Target, a glutaredoxin domain-containing protein from Actinomycetota: MSEVIFYGADWCSDCRRSKAQLNELGVKYELRDVEKEPEFAIQSELVAGRKNIPVILFEDGKFLVEPSNIQLADALRERGLIA

Starting antibody Fv, numbered sequentially along each chain: VH: DVQLQESGPSLVKPSQTLSLTCSVTGDSVNDDAWSWIRKFPGNRLEYMGYVYGSDYTFYNPSLKSRISITRDTSKNQYYLDLNSVTTEDTATYYCANKIKTYWGQGTLVTVSA VL: DIVLTQSPATLSVTPGNSVSLSCRASQSVQGFIHWYQQKSHESPRLLIKYVSQRVSGIPSRFRGRGRGTRFRLSINSVETEDFGMYFCQQADGPLTTFGGGTKLEIK

All structures and outcomes here are computed predictions, not experimental measurements.

## Round 1

Carrying phenylalanine in place of VL Gln30, the binder is predicted to bind better than the starting design. Glutamine rests against target Ile5, whereas the ring also reaches Glu3, Val4, Leu57, Phe58 and Glu59. It probably gains by covering this partly hydrophobic patch of sheet. We keep it.

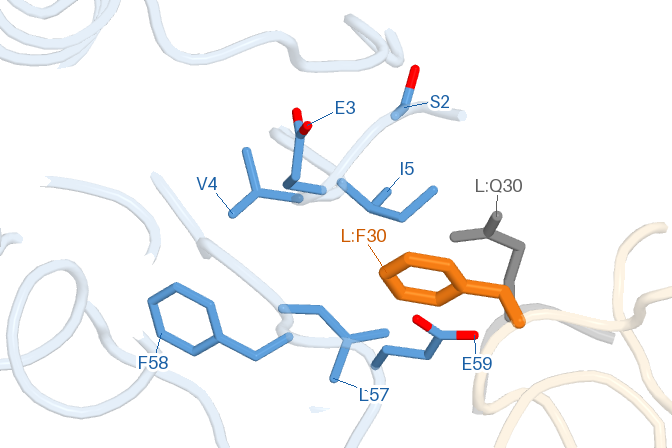
Phenylalanine in place of VL Gln30 near target Ile5, Leu57 and Phe58, with the old side chain gray, the new orange and the target blue. The close-ups each come from a single predicted structure, whose polar contacts are dashed; the discussion ignores those that don't recur across predictions.

## Round 2

Here's what threonine in place of VL Gly31 and methionine in place of VL Phe32 do: they raise predicted affinity. Threonine leans on target Glu59, which glycine only grazes. Methionine holds Leu57 but gives up Ile5 and Arg32. Either mutation could be responsible, and both enter the running best.

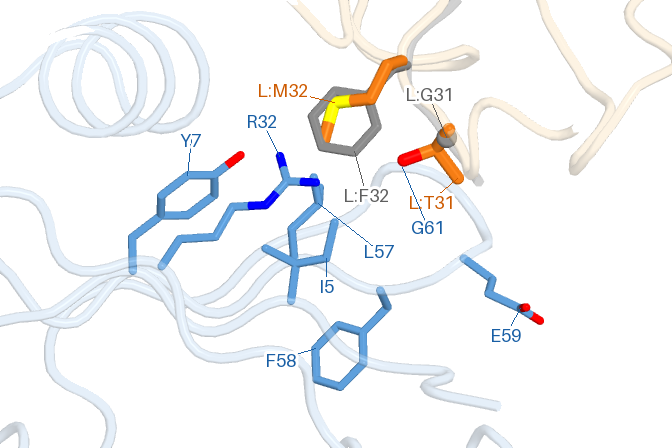
Threonine at VL 31 and methionine at VL 32, with target Ile5, Arg32, Leu57 and Glu59.

## Round 3

Introduced into the running best, isoleucine in place of VL Val51 and arginine in place of VL Gln53 produce a loss in modelled binding. Isoleucine hardly reaches the target. Arginine trades glutamine's hydrogen bond to the target's Gly61 backbone for one to Val47, and VL Ser52 lets go of the Asp60 backbone. Loosening that loop may be the cost. Neither stays.

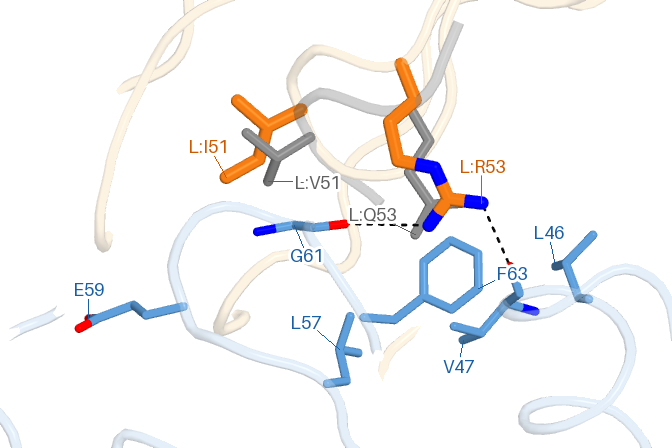
Isoleucine at VL 51 and arginine at VL 53, with target Val47, Glu59, Gly61 and Phe63.

## Round 4

With isoleucine in place of VL Val51 alone, the computed outcome is negative for binding. Valine has no steady contact here, and isoleucine merely brushes target Glu59, while VL Tyr50 picks up Leu57. The contacts don't explain the loss. Valine stays.

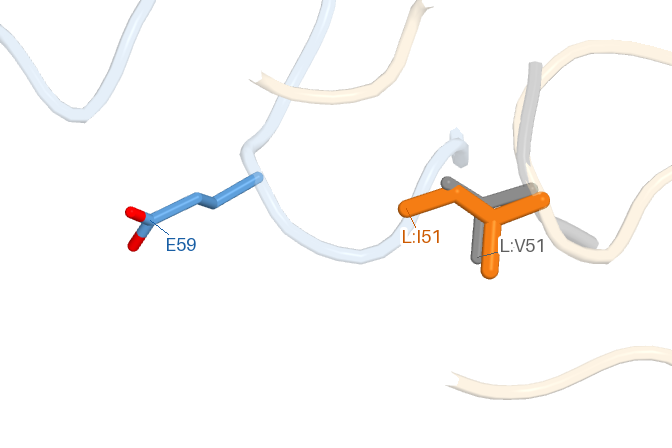
Isoleucine at VL 51 beside target Glu59.

## Round 5

What leucine in place of VH Lys98 does, basically, is sharply reduce predicted binding. Lysine lies against target Ile42, while leucine only skims Leu46. VH Tyr50 loses its hydrogen bond to target Glu39, and VH Asp32 gains a salt bridge to Lys51 but sits near the like-charged Glu45. Lysine's reach and charge probably suit this acidic helix, so it remains.

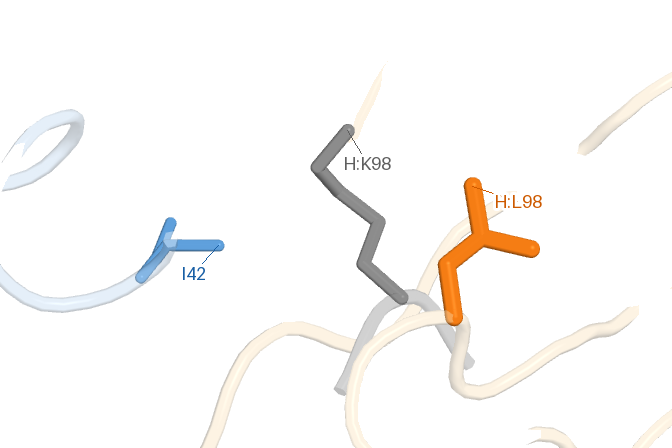
Leucine at VH 98 beside target Ile42.

## Round 6

With isoleucines in place of VH Tyr56 and Lys98, methionine in place of VL Tyr50 and histidine in place of VL Asp92, predicted engagement is far worse than the running best's. VH Ile56 still meets target Pro38, VL Met50 swaps Leu46 for Leu57, and VL His92 exchanges the Arg32 salt bridge for hydrogen bonds to Arg32 and Gln43. Ile42 contact from VH 98 and the Glu39 hydrogen bond vanish again, making the missing lysine a suspect. All are dropped.

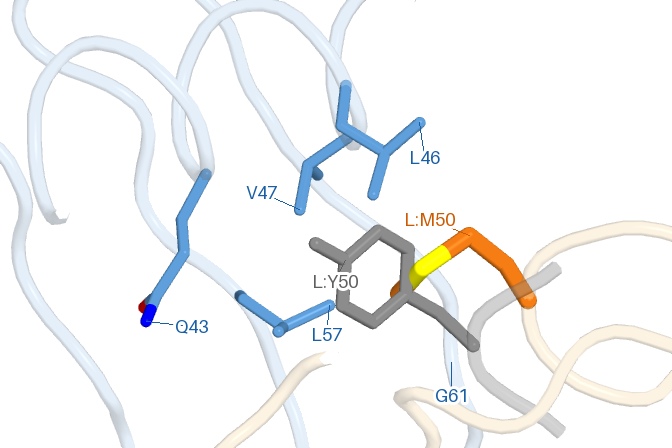
Methionine at VL 50, with target Leu46, Val47 and Leu57.

## Round 7

Carrying arginine in place of VL Gln53 and alanine in place of VL Pro94, the binder is expected to bind far worse. Arginine again moves its hydrogen bond from target Gly61 to Val47, and alanine nearly loses Glu39. VH Ala33 leaves Ile42 and VL Lys49 releases the Leu46 backbone, suggesting a shifted grip on the helix. We discard the pair.

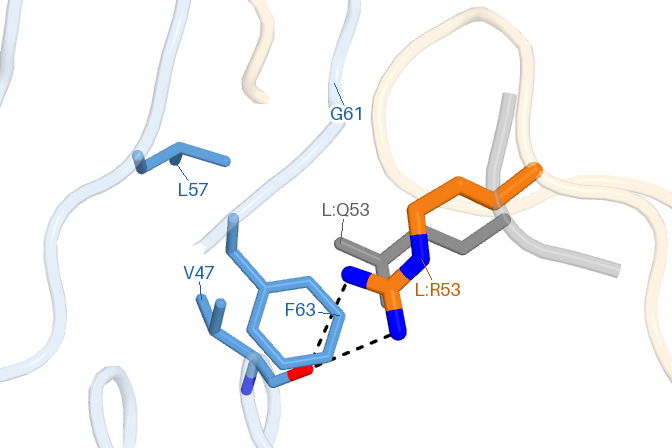
Arginine at VL 53, with target Val47, Gly61 and Phe63.

## Round 8

Here's what alanines in place of VL Thr31 and Pro94, asparagine in place of VL Asp92 and arginine in place of VL Gly93 do: they raise predicted affinity. The alanines retain target Glu59 and Glu39. Asparagine gives up the Arg32 salt bridge but hydrogen-bonds to that residue, and its backbone also bonds to Arg32 and Gln43. Arginine reaches Phe40 and pairs with Glu30, despite Arg32's nearby positive charge, while the VL Ala91 backbone gains Gln43. This polar network plausibly drives the gain, though no mutation is isolated. All go forward.

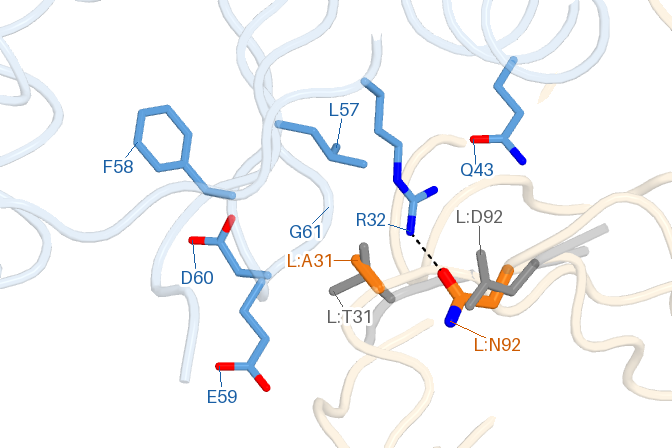
Alanine at VL 31 and asparagine at VL 92, with target Arg32, Gln43 and Glu59.

## Round 9

Introduced into the running best, arginine in place of VL Ala31 produces a large predicted loss in binding. It adds target Asp60 to alanine's Glu59 contact but forms no salt bridge with either. VL Phe30 loses Val4, Leu57 and Phe58, so the long side chain seems to dislodge its neighbor. Alanine stays.

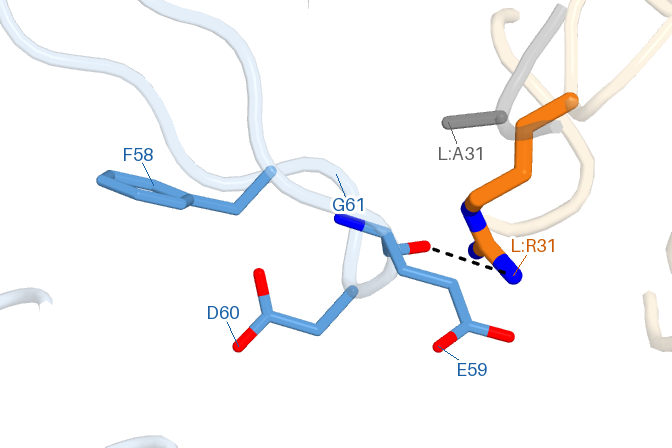
Arginine at VL 31, with target Phe58, Glu59 and Asp60.

## Round 10

With leucine in place of VL Tyr50 and aspartate in place of VL Asn92, the computed outcome is about flat for binding. Leucine keeps target Val47 and adds Gly61, but loses Leu46 and Leu57. Aspartate restores the Arg32 salt bridge at the expense of hydrogen bonding there. These trades may cancel, and the running best stands.

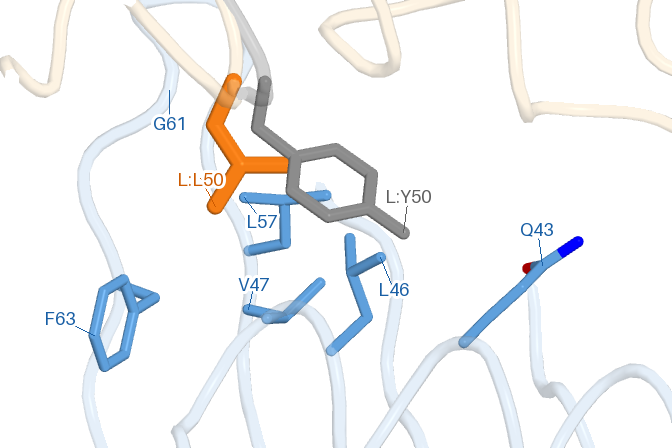
Leucine at VL 50, with target Leu46, Val47, Leu57 and Gly61.

## Round 11

What threonine in place of VL Ala91 does is reduce modelled binding. Its own backbone bond to target Gln43 survives, but VL Asn92 loses its backbone bonds and VL Arg93 its salt bridge to Glu30. The branched side chain probably distorts the loop, so we keep alanine.

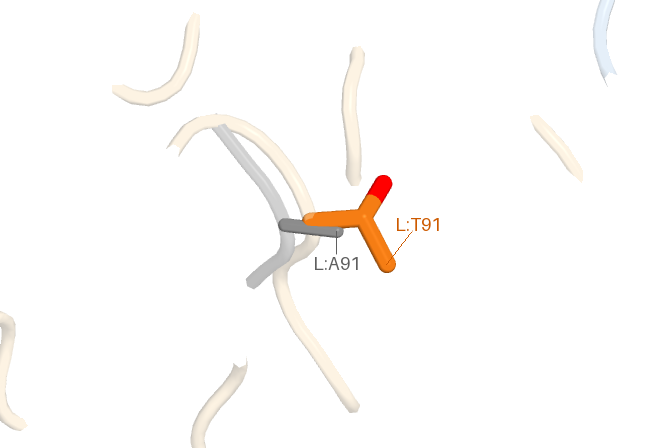
Threonine at VL 91, with no target residue close enough to draw.

## Round 12

With glycine in place of VL Ala31 and proline in place of VL Ala94, the target is predicted to be engaged far worse. Both restore starting residues, and their contacts with target Glu59 and Glu39 fade. The VL Asn92 backbone bonds and VL Arg93 salt bridge disappear too, perhaps because proline constrains the remodelled loop. Both alanines remain.

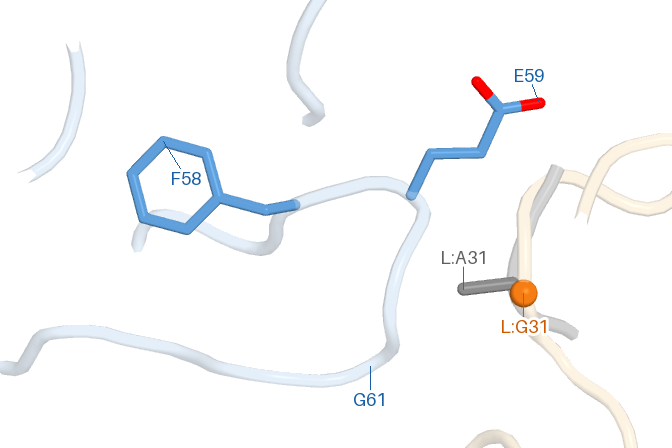
Glycine at VL 31, with target Phe58, Glu59 and Gly61.

## Round 13

Carrying histidine in place of VL Met32 and methionine in place of VL Val55, the binder is predicted to bind better. Histidine trades contact with target Leu57 for hydrogen bonds to Tyr7 and Arg32, and VL Ala31 takes over Leu57. Neither residue at VL 55 steadily touches the target, so histidine is the likelier contributor, though it is not tested alone. Both join the running best.

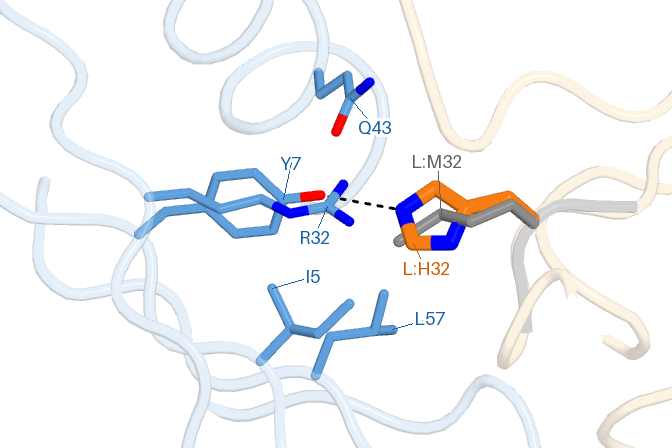
Histidine at VL 32, with target Tyr7, Arg32 and Leu57.

## Round 14

Here's what methionine in place of VL Phe30, valine in place of VL Tyr50, arginine in place of VL Asn92 and methionine in place of VL Arg93 do: they lower predicted affinity. Met30 slips off target Val4, Leu57 and Phe58 toward the N-terminus, and Val50 loses Leu46 and Leu57. Arg92 inherits the Glu30 salt bridge as Met93 contributes little, but hydrogen bonding to target Arg32 is lost. The blame can't be divided, and none is kept.

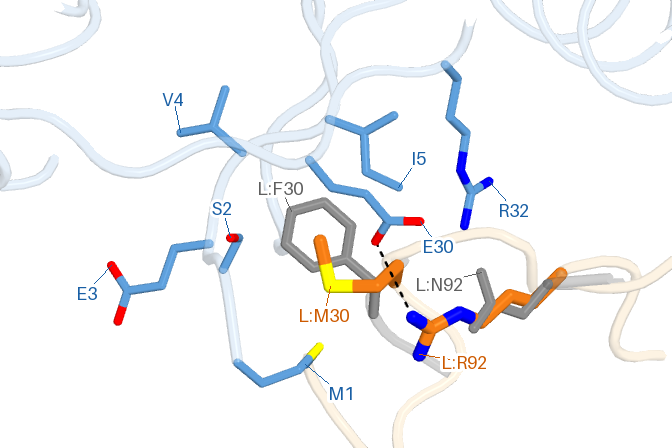
Methionine at VL 30 and arginine at VL 92, with target Met1, Ile5, Glu30 and Arg32.

## Round 15

Introduced together, tyrosine in place of VH Ile99 and lysine in place of VL Ser28 produce a large computed loss in binding. Tyrosine adds target Leu46 and a hydrogen bond to Glu45, and lysine turns a glancing Glu59 contact into a salt bridge. But VH Ala33 leaves Ile42, while VL His32 and Lys49 lose their bonds to Arg32 and Leu46. The new contacts apparently come at the expense of the overall fit. Both are dropped.

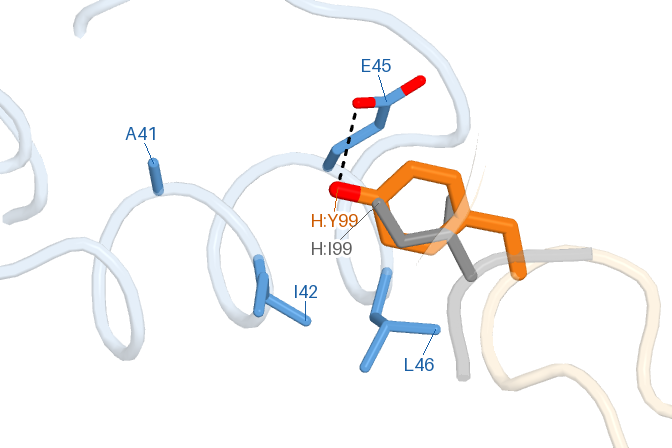
Tyrosine at VH 99, with target Ile42, Glu45 and Leu46.

## Round 16

With glutamate in place of VL Ala31 and glycine in place of VL Asn92, the computed outcome is strongly negative for binding. The complex has no reliable placement, so new contacts can't be read. Glutamate would plausibly face repulsion from target Glu59 and Asp60, and glycine removes a side chain that bonds to Arg32. Neither is kept.

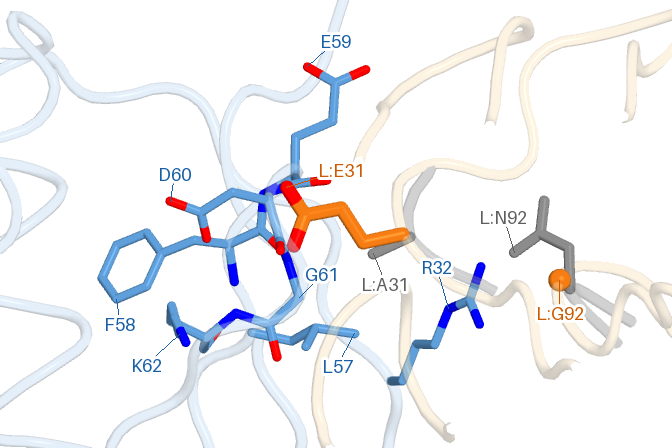
Glutamate at VL 31 and glycine at VL 92, laid onto the earlier pose near target Arg32, Glu59 and Asp60.

## What this target wants

The best design overall comes from round 13: VH: DVQLQESGPSLVKPSQTLSLTCSVTGDSVNDDAWSWIRKFPGNRLEYMGYVYGSDYTFYNPSLKSRISITRDTSKNQYYLDLNSVTTEDTATYYCANKIKTYWGQGTLVTVSA VL: DIVLTQSPATLSVTPGNSVSLSCRASQSVFAHIHWYQQKSHESPRLLIKYVSQRMSGIPSRFRGRGRGTRFRLSINSVETEDFGMYFCQQANRALTTFGGGTKLEIK

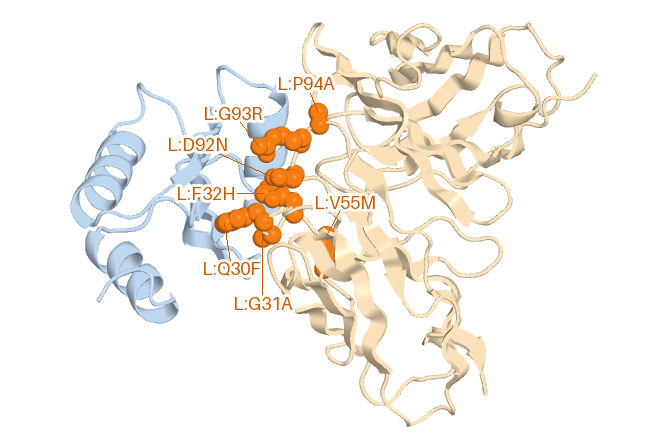
The final complex, with the target pale blue, the binder pale orange and side chains that differ from the start as orange spheres.

This design has a confidently modelled interface and is predicted to bind far better than the start. It carries VL Phe30, Ala31, His32, Met55, Asn92, Arg93 and Ala94, with VH unchanged.

Over the target's sheet, the predictions favor an aromatic ring at VL 30 covering Ile5, Leu57 and Phe58, with a small, uncharged neighbor at VL 31. Toward Tyr7, Glu30, Arg32 and Gln43 they favor polar partners: histidine at VL 32, asparagine at VL 92 and arginine at VL 93, with alanines at VL 91 and 94. Most of these arrive in groups, so their individual worth is uncertain.

Along the target's helix, they favor keeping VH Tyr50, Lys98 and Ile99 around Glu39 and Ile42, and a hydrophobic side chain at VL 50 against Val47. VL Ser52 and Gln53 supply hydrogen bonds to the Asp60 and Gly61 backbone.

They disfavor long, charged side chains at VL 31, extra bulk at VL 51 or 91, aliphatic replacements for VH Lys98 and, tentatively, arginine at VL 53. A new contact that displaces established ones tends to cost predicted binding.